# Fitting a helical minibinder to a DUF6894 domain

The site on this DUF6894 domain-containing protein from Mesorhizobium posed a problem of mixed chemistry. Leucine and aromatic side chains lay among arginines, carboxylates and a polar loop, so a binder had to cover greasy surface without stranding the charges around it.

Target sequence: MPRFFFDLAYGGDTYQDAQGTSLHDLKLARQRAVALAYRTAAEAKSHDIVCTVRDVTGRQVLQITKNA

Starting binder, 94 residues: SIVDGLFKALEKTVKKLKKKQTPEAKGRLALLVALLVERKPHDELVDFTVEHLGKPKDARLRRAVIIQFPIASGDGEAADEFGKNVDEKVKEAN

A model of the two together, with the target as the first chain:
């Protein structure tokens, strides 16, 4: 089962996912990244939120942006 | 216990980050919070965060702990509850 890492960036800070999460496919990873970005936007109301999803090689496989 | 060891390591890491923000210590913070969230001692993590990061000057580092919860968990309701409980107890302590 592929492993994905969900990094968040907003407000000039980056929060890296150290452990990652095993998900069946990229569709589930996208759903989780969207949920994470939207939840973070609710907490960080005036900031654009960027969630970058990486695979085990460290390569970005998708990116979700939620604008304020 | 494993959980006790994780909290001891987290305390050391928080102390280092209060003195100097380094990529290595930030990465260790993220890993330790993820491991604790996986083991679900959520009330203990709230209490830890309030005790060690409860002052106004700690707000940025406290937020780093709070944000690692939803990154690790994927459970938005649990993450919202965690953040709310920390914020409420920090407000009460100050």
């Amino acid at each position: 089962m592929p492993r994905f890492f969900f990094d968040l960036a907003y407000g000039g800070d980056t929060y890296q996912d150290a452990q990652g999460t095993s998900l069946h496919d990229l569709k589930l990873a996208r759903q989780r990244a969207v949920a994470l970005a939207y939840r973070t936007a609710a907490e960080a109301k005036s900031h654009d939120i960027v969630c970058t999803v990486r695979d085990v090689t460290g390569r970005q496989v998708l990116q979700i942006t939620k604008n304020a | 216990s494993i959980v006790d060891g994780l909290f001891k390591a987290l305390e050391k890491t928080v102390k280092k980050l209060k003195k100097k923000q380094t990529p290595e210590a930030k990465g260790r913070l993220a890993l330790l919070v993820a491991l604790l969230v996986e083991r679900k001692p959520h009330d203990e993590l709230v209490d830890f965060t309030v005790e060690h990061l409860g002052k106004p000057k700690d707000a940025r580092l406290r937020r780093a702990v709070i944000i690692q919860f939803p990154i690790a968990s994927g459970d938005g309701e649990a993450a919202d509850e965690f953040g709310k409980n920390v914020d409420e107890k920090v407000k009460e302590a100050n």

All structures and effects reported here were computed, not measured.

In the starting model, binder helix 2 lay along the target loop at Ala18 and Gln19. Helix 4 covered target Leu8 and Tyr15 on the strands and reached Arg32 and Leu36 on the target's helix, while binder helix 5 faced target Arg39 and Glu43. Each variant was built on the best design so far, the current lead, and compared with it.

## Helix 2 and its neighbours

Binding-wise, the R28A variant was predicted to be severely impaired, and no reliable complex emerged. Binder Arg28, in helix 2, had made no steady contact with the target, so the contacts did not explain the loss. It may have supported the binder's own fold.

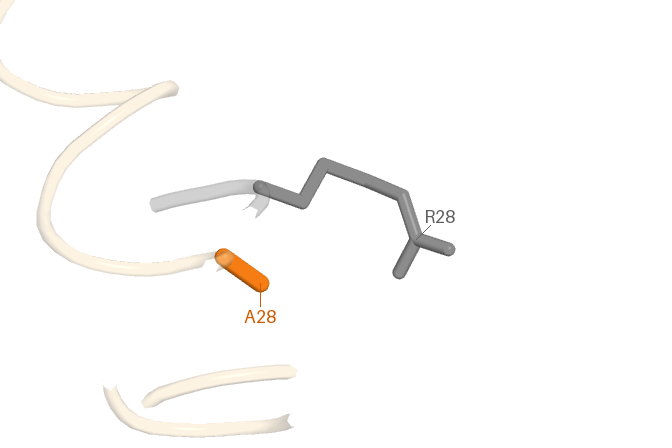
R28A, with no target residue near enough to draw; close-ups show old side chains in gray, new ones in orange and target residues in blue. The close-ups each come from a single predicted structure, whose polar contacts are dashed; the text goes by what most predictions agree on, which may be fewer bonds.

Carrying L31F+A34M+S73N, the binder was modelled to bind far worse than the current lead and found no convincing placement. Binder Leu31 and Ala34 had rested against target Ala18 and Gln19, while Ser73 in helix 4 only grazed target Arg32. Larger side chains may have crowded the loop, though their effects could not be separated.

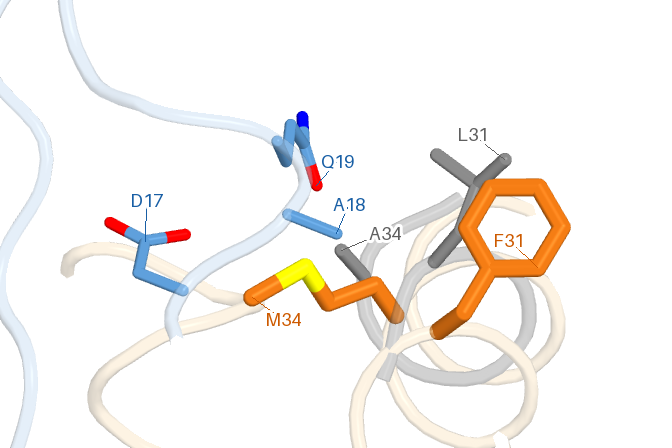
L31F and A34M with target Asp17, Ala18 and Gln19.

The L31S+E38D+I67T variant was dropped, with much weaker predicted binding and an uncertain pose. All three side chains became smaller. That put at risk binder Leu31's contact with target Ala18, binder Glu38's hydrogen bond to target Gln19, and the nonpolar cover that binder Ile67 gave target Leu8, Tyr15 and Thr40.

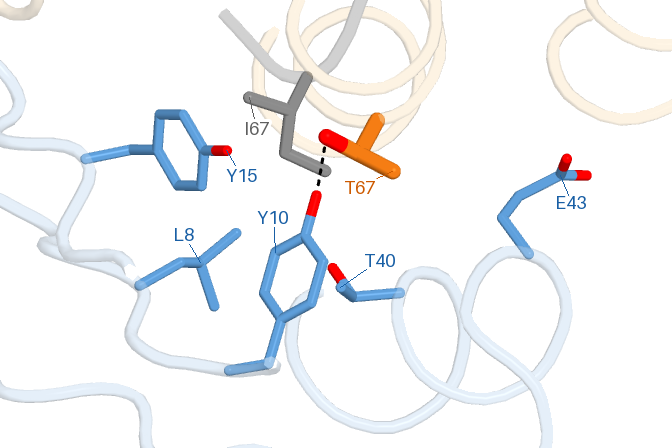
I67T with target Leu8, Tyr10, Tyr15, Thr40 and Glu43.

For the L31V+A72V+D80S variant, predicted affinity fell sharply, again without a dependable pose. Valine shortened the binder's reach toward target Ala18 and added branching at binder position 72, whose backbone had hydrogen-bonded to target Arg32. Replacing binder Asp80 removed an unfavorable charge near target Glu43, but also a salt bridge to target Arg39.

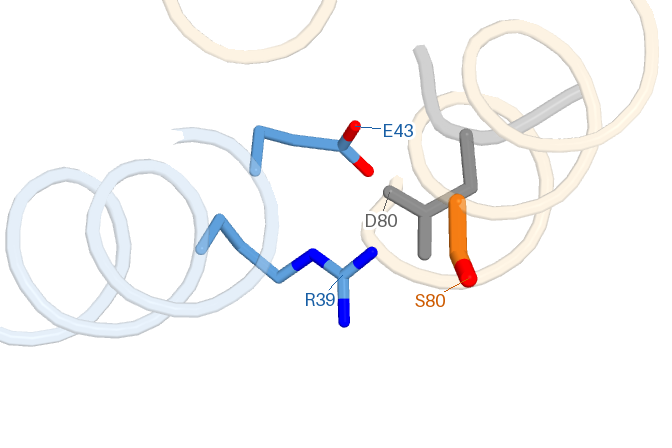
D80S with target Arg39 and Glu43.

## Helix 5 and the two flanks

Binding-wise, the G83R variant was predicted to be greatly improved, and it became the current lead. Binder Gly83, in helix 5, had offered the target no steady contact. Arginine lay against target Glu43 and formed a salt bridge with it. The gain plausibly came from a long, positive side chain reaching an acid, perhaps helped by arginine suiting a helix better than glycine.

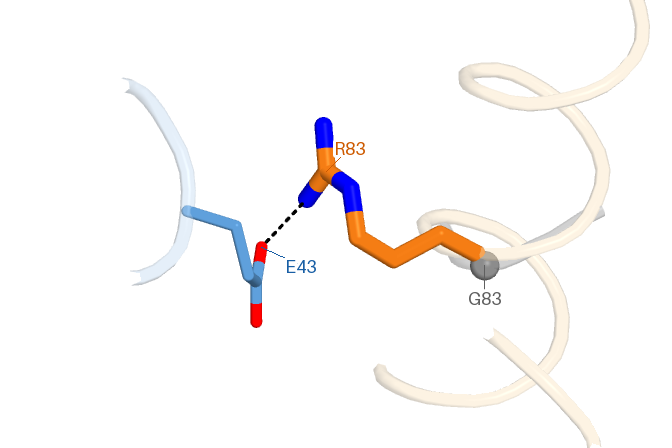
G83R with target Glu43.

Carrying G27V+L31W+G74Y, the binder was expected to bind far worse than the current lead, and its position was unresolved. Binder Gly27 had skimmed target Ala18 alongside binder Leu31, and Gly74, in a binder loop, had skimmed target Arg32. The added bulk may not have fitted, or the loop may have needed glycine's flexibility.

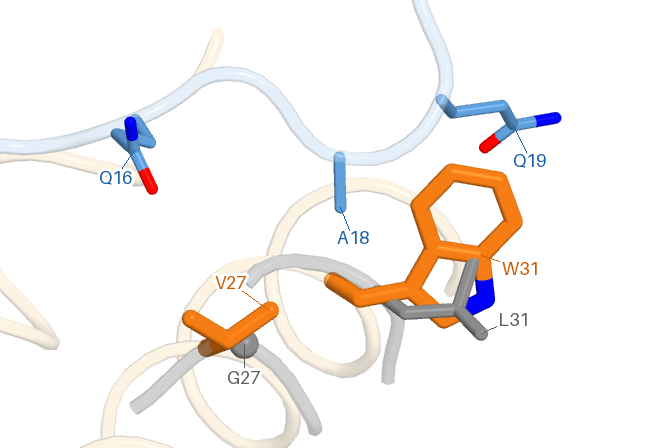
L31W and G27V laid onto the earlier design's pose, with target Gln16, Ala18 and Gln19.

The L31I+E77Q+D80N variant was set aside, its modelled binding much weaker. Isoleucine at binder position 31 only brushed target Ala18 and Gln19, where leucine had sat firmly on Ala18. In helix 5, Gln77 lost a faint contact with target Arg39, and Asn80 gave up the salt bridge to it, merely grazing target Glu43. Either looser packing or lost charge pairing could have been responsible.

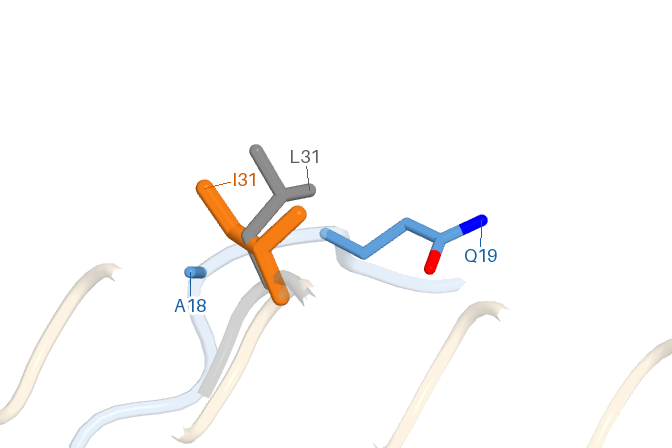
L31I with target Ala18 and Gln19.

## Helix 4 and the surrounding contacts

For the A64V+I71M+E77S variant, computed affinity dropped steeply and no trustworthy pose remained. Binder Ile71 had nestled among target Leu8, Tyr15, Asp17 and Leu36, its backbone hydrogen-bonded to target Arg32. Binder Ala64 had lain on target Tyr15, and binder Glu77 had brushed target Arg39. A flexible methionine and a wider valine may have spoiled the close fit around the tyrosine.

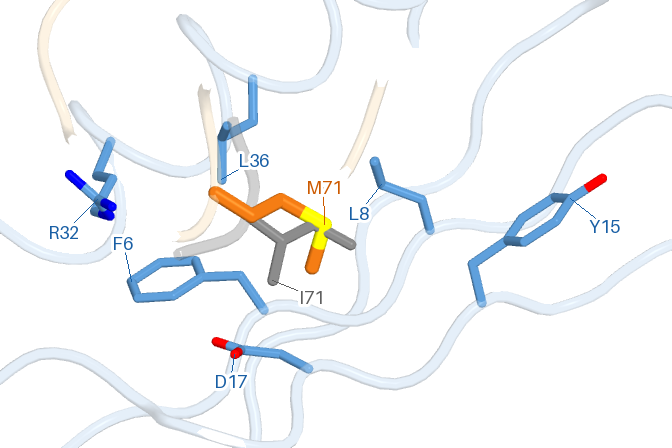
I71M with target Phe6, Leu8, Tyr15, Asp17, Arg32 and Leu36.

Binding-wise, the A34P variant was heavily impaired in the prediction. Proline kept only a glancing contact with target Gln19, on which alanine had rested. Elsewhere, binder Ile71 lost target Leu36, and binder Asp80 came close to the like charge of target Glu43. Proline cannot donate a backbone hydrogen bond, so it probably distorted helix 2 and unsettled the wider interface.

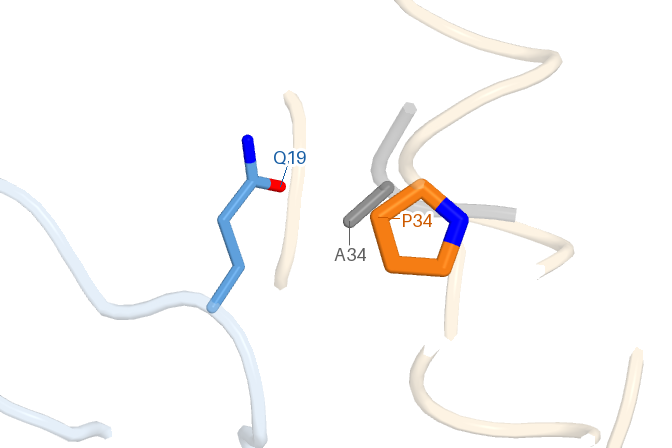
A34P with target Gln19.

Carrying P70A, the binder was predicted to bind far worse than the current lead, and it adopted a different pose. Pro70 in binder helix 4 had sat on target Leu36, whereas the alanine lay against target Glu43. In this sequence, the rigid ring may have helped to hold the helix in register.

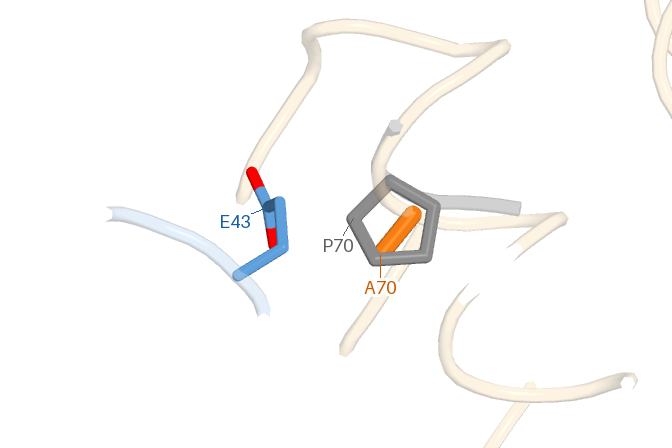
P70A with target Glu43, the old binder laid onto the new pose.

The R60Q+Q68E+R83F variant was discarded, with far poorer predicted binding and no credible complex. It removed the salt bridges from binder Arg60 to target Asp13 and from binder Arg83 to target Glu43. It also replaced binder Gln68, which had hydrogen-bonded to the backbone of target Gln16, with an acid. All three changes made the binder more negative, probably a poor match for these target carboxylates.

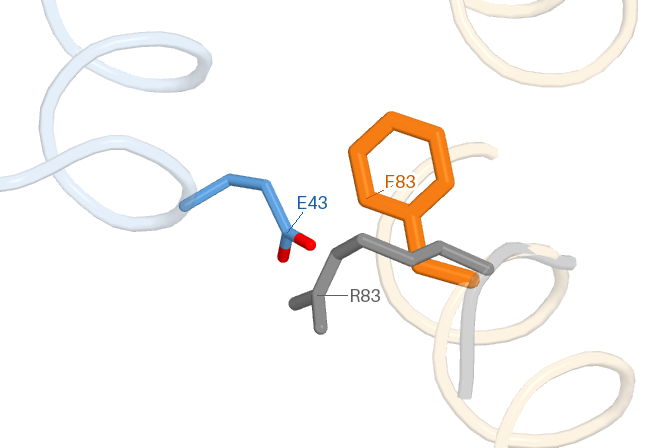
R83F laid onto the earlier design's pose, with target Glu43.

For the P41Q+P70A+A93K variant, predicted affinity rose, and all three substitutions passed into the new current lead. Binder Ala70 retained only a light touch on target Leu36. Neither position 41, in a binder loop, nor position 93, in helix 5, had a steady target contact before or after, so the contacts did not explain the gain. Since P70A alone had fared badly, its effect appeared to depend on one or both distant changes.

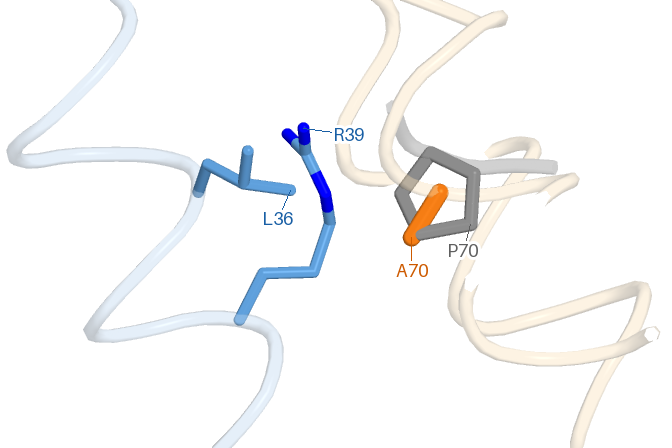
P70A with target Leu36 and Arg39.

Binding-wise, the Q68H+A70P+D87N variant was modelled as badly impaired, with a shifted pose. Binder His68 traded the hydrogen bond to the target Gln16 backbone for one to target Tyr10, and stacked against target Tyr10 and Tyr15. The restored binder Pro70 met target Glu43, while Asn87 removed a like charge near that acid. Binder Pro23 gained target Thr14 and Gln16, and binder Lys26 gained target Asp13. However, binder Leu31, Ala34 and Glu38 all lost their hold on target Ala18 and Gln19, which the new contacts apparently could not offset.

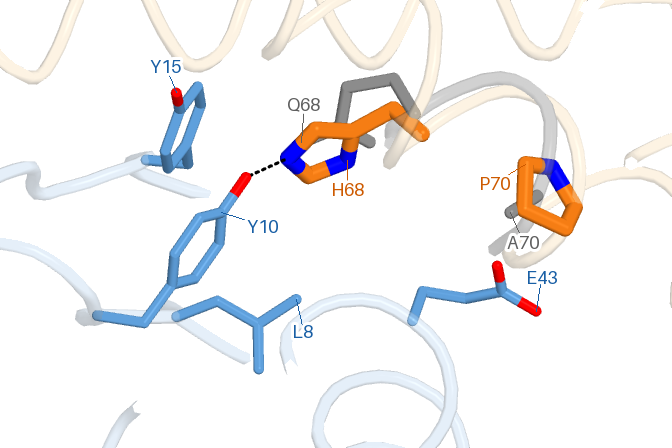
Q68H and A70P with target Leu8, Tyr10, Tyr15 and Glu43, the old binder laid onto the new pose.

Carrying I67Y, the binder was computed to bind far worse than the current lead and could not be placed reliably. Binder Ile67 had fitted between target Tyr10, Tyr15 and Glu43. That space probably suited a compact aliphatic group better than a long ring ending in a hydroxyl.

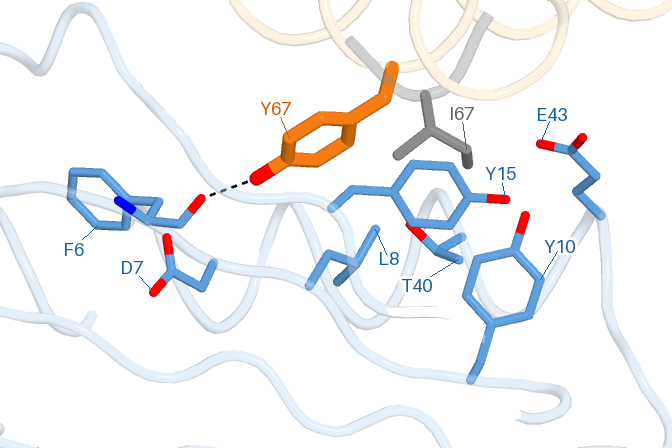
I67Y with target Phe6, Asp7, Leu8, Tyr10, Tyr15, Thr40 and Glu43.

## Across the target's loop, strands and helix

The K12T+G27M+D87N variant was kept as the current lead, being predicted to bind better. Binder Met27 lay across target Gln16 and Ala18, where glycine had only skimmed Ala18. Binder Asn87 lightly touched target Glu43 without the repulsion expected from aspartate. Position 12, in binder helix 1, made no steady target contact either way. Added packing and charge relief were both plausible causes, but neither was isolated.

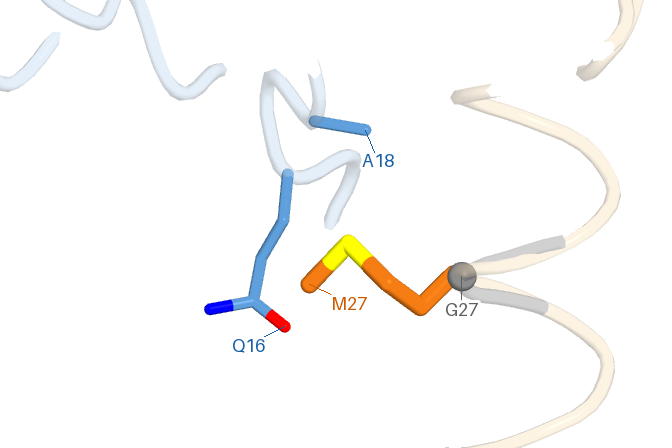
G27M with target Gln16 and Ala18.

For the L31P+I66L+Q68E variant, expected affinity fell steeply and the pose became indeterminate. Proline threatened both binder helix 2 and the contact of Leu31 with target Ala18. Leucine reshaped binder position 66, which had leaned on target Glu43. Unlike binder Gln68, a charged glutamate could not donate a side-chain hydrogen bond to the target Gln16 backbone.

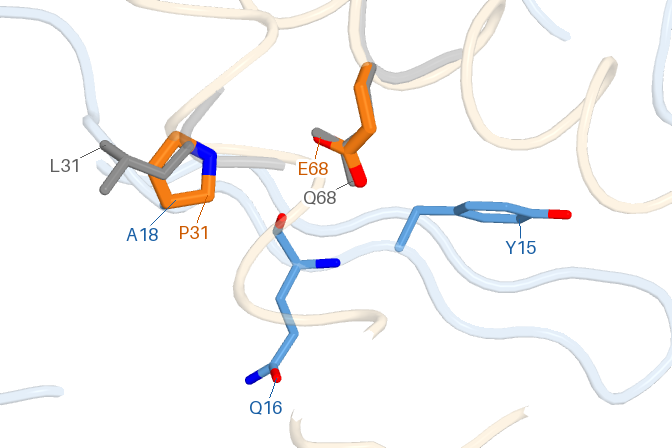
Q68E and L31P laid onto the earlier design's pose, with target Tyr15, Gln16 and Ala18.

Binding-wise, the R63Q+I71V+E77A variant was predicted to be strongly impaired. Binder Val71 kept its contacts with target Asp17 and Arg32 but no longer reached target Leu8 or Tyr15. Binder Gln63 hydrogen-bonded to target Tyr10, replacing arginine's packing on target Tyr10 and Glu43, and binder position 77 had no steady contact before or after.

Elsewhere, binder Lys26 lost its hydrogen bond to the target Thr14 backbone, and binder Asp80 approached target Glu43. Binder Arg83 left target Ala42 and regained a salt bridge with Glu43 that the current lead had lacked. That bridge did not rescue the variant, perhaps because too much central packing was gone.

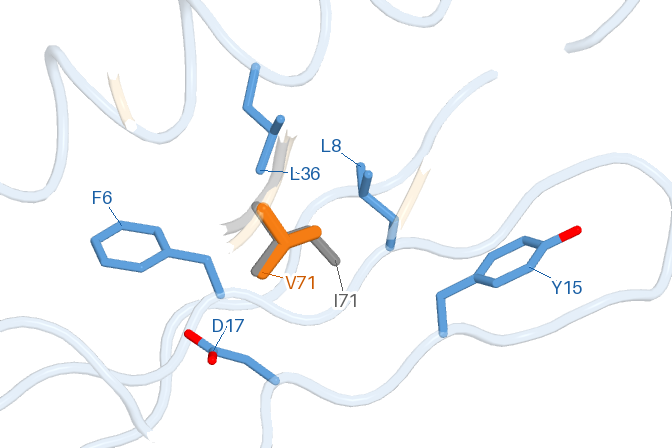
I71V with target Phe6, Leu8, Tyr15, Asp17 and Leu36.

## The whole interface

The best design overall carried K12T+G27M+P41Q+P70A+G83R+D87N+A93K. It had a confidently modelled interface and was predicted to bind far better than the starting design.

Final binder: SIVDGLFKALETTVKKLKKKQTPEAKMRLALLVALLVERKQHDELVDFTVEHLGKPKDARLRRAVIIQFAIASGDGEAADEFRKNVNEKVKEKN

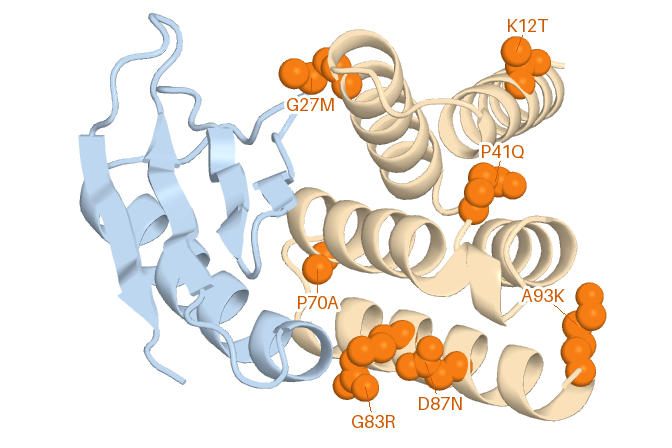
The final complex, with the target in pale blue, the binder in pale orange and side chains that differ from the start as orange spheres.

At the centre, the predictions favored branched aliphatic side chains on the target's strands: binder Ile67 on target Tyr10 and Tyr15, and binder Ile71 on target Leu8, Tyr15 and Asp17, with the small binder Ala64 beside them. Along the target loop, they favored an unbroken helix 2 presenting Met27, Leu31 and Ala34, with binder Glu38 hydrogen-bonded to target Gln19. Every replacement of Leu31 fared badly, although none was tried alone.

Around this core, the preferred design placed binder Arg60 at target Asp13 and used binder Lys26 and Gln68 to bond to the target backbone. It surrounded target Glu43 with binder Arg63, Ile66, Arg83 and a neutral Asn87. Arginine at position 83 was the only gain isolated to one substitution, though it ended up packing on target Ala42 and Glu43 rather than forming a salt bridge.

The predictions argued against proline within helix 2, tyrosine at binder position 67 and alanine in place of binder Arg28. Less directly, they discouraged shrinking the central isoleucines, removing positive charge opposite the target's acids, and gaining new contacts at the cost of the grip on target Ala18 and Gln19.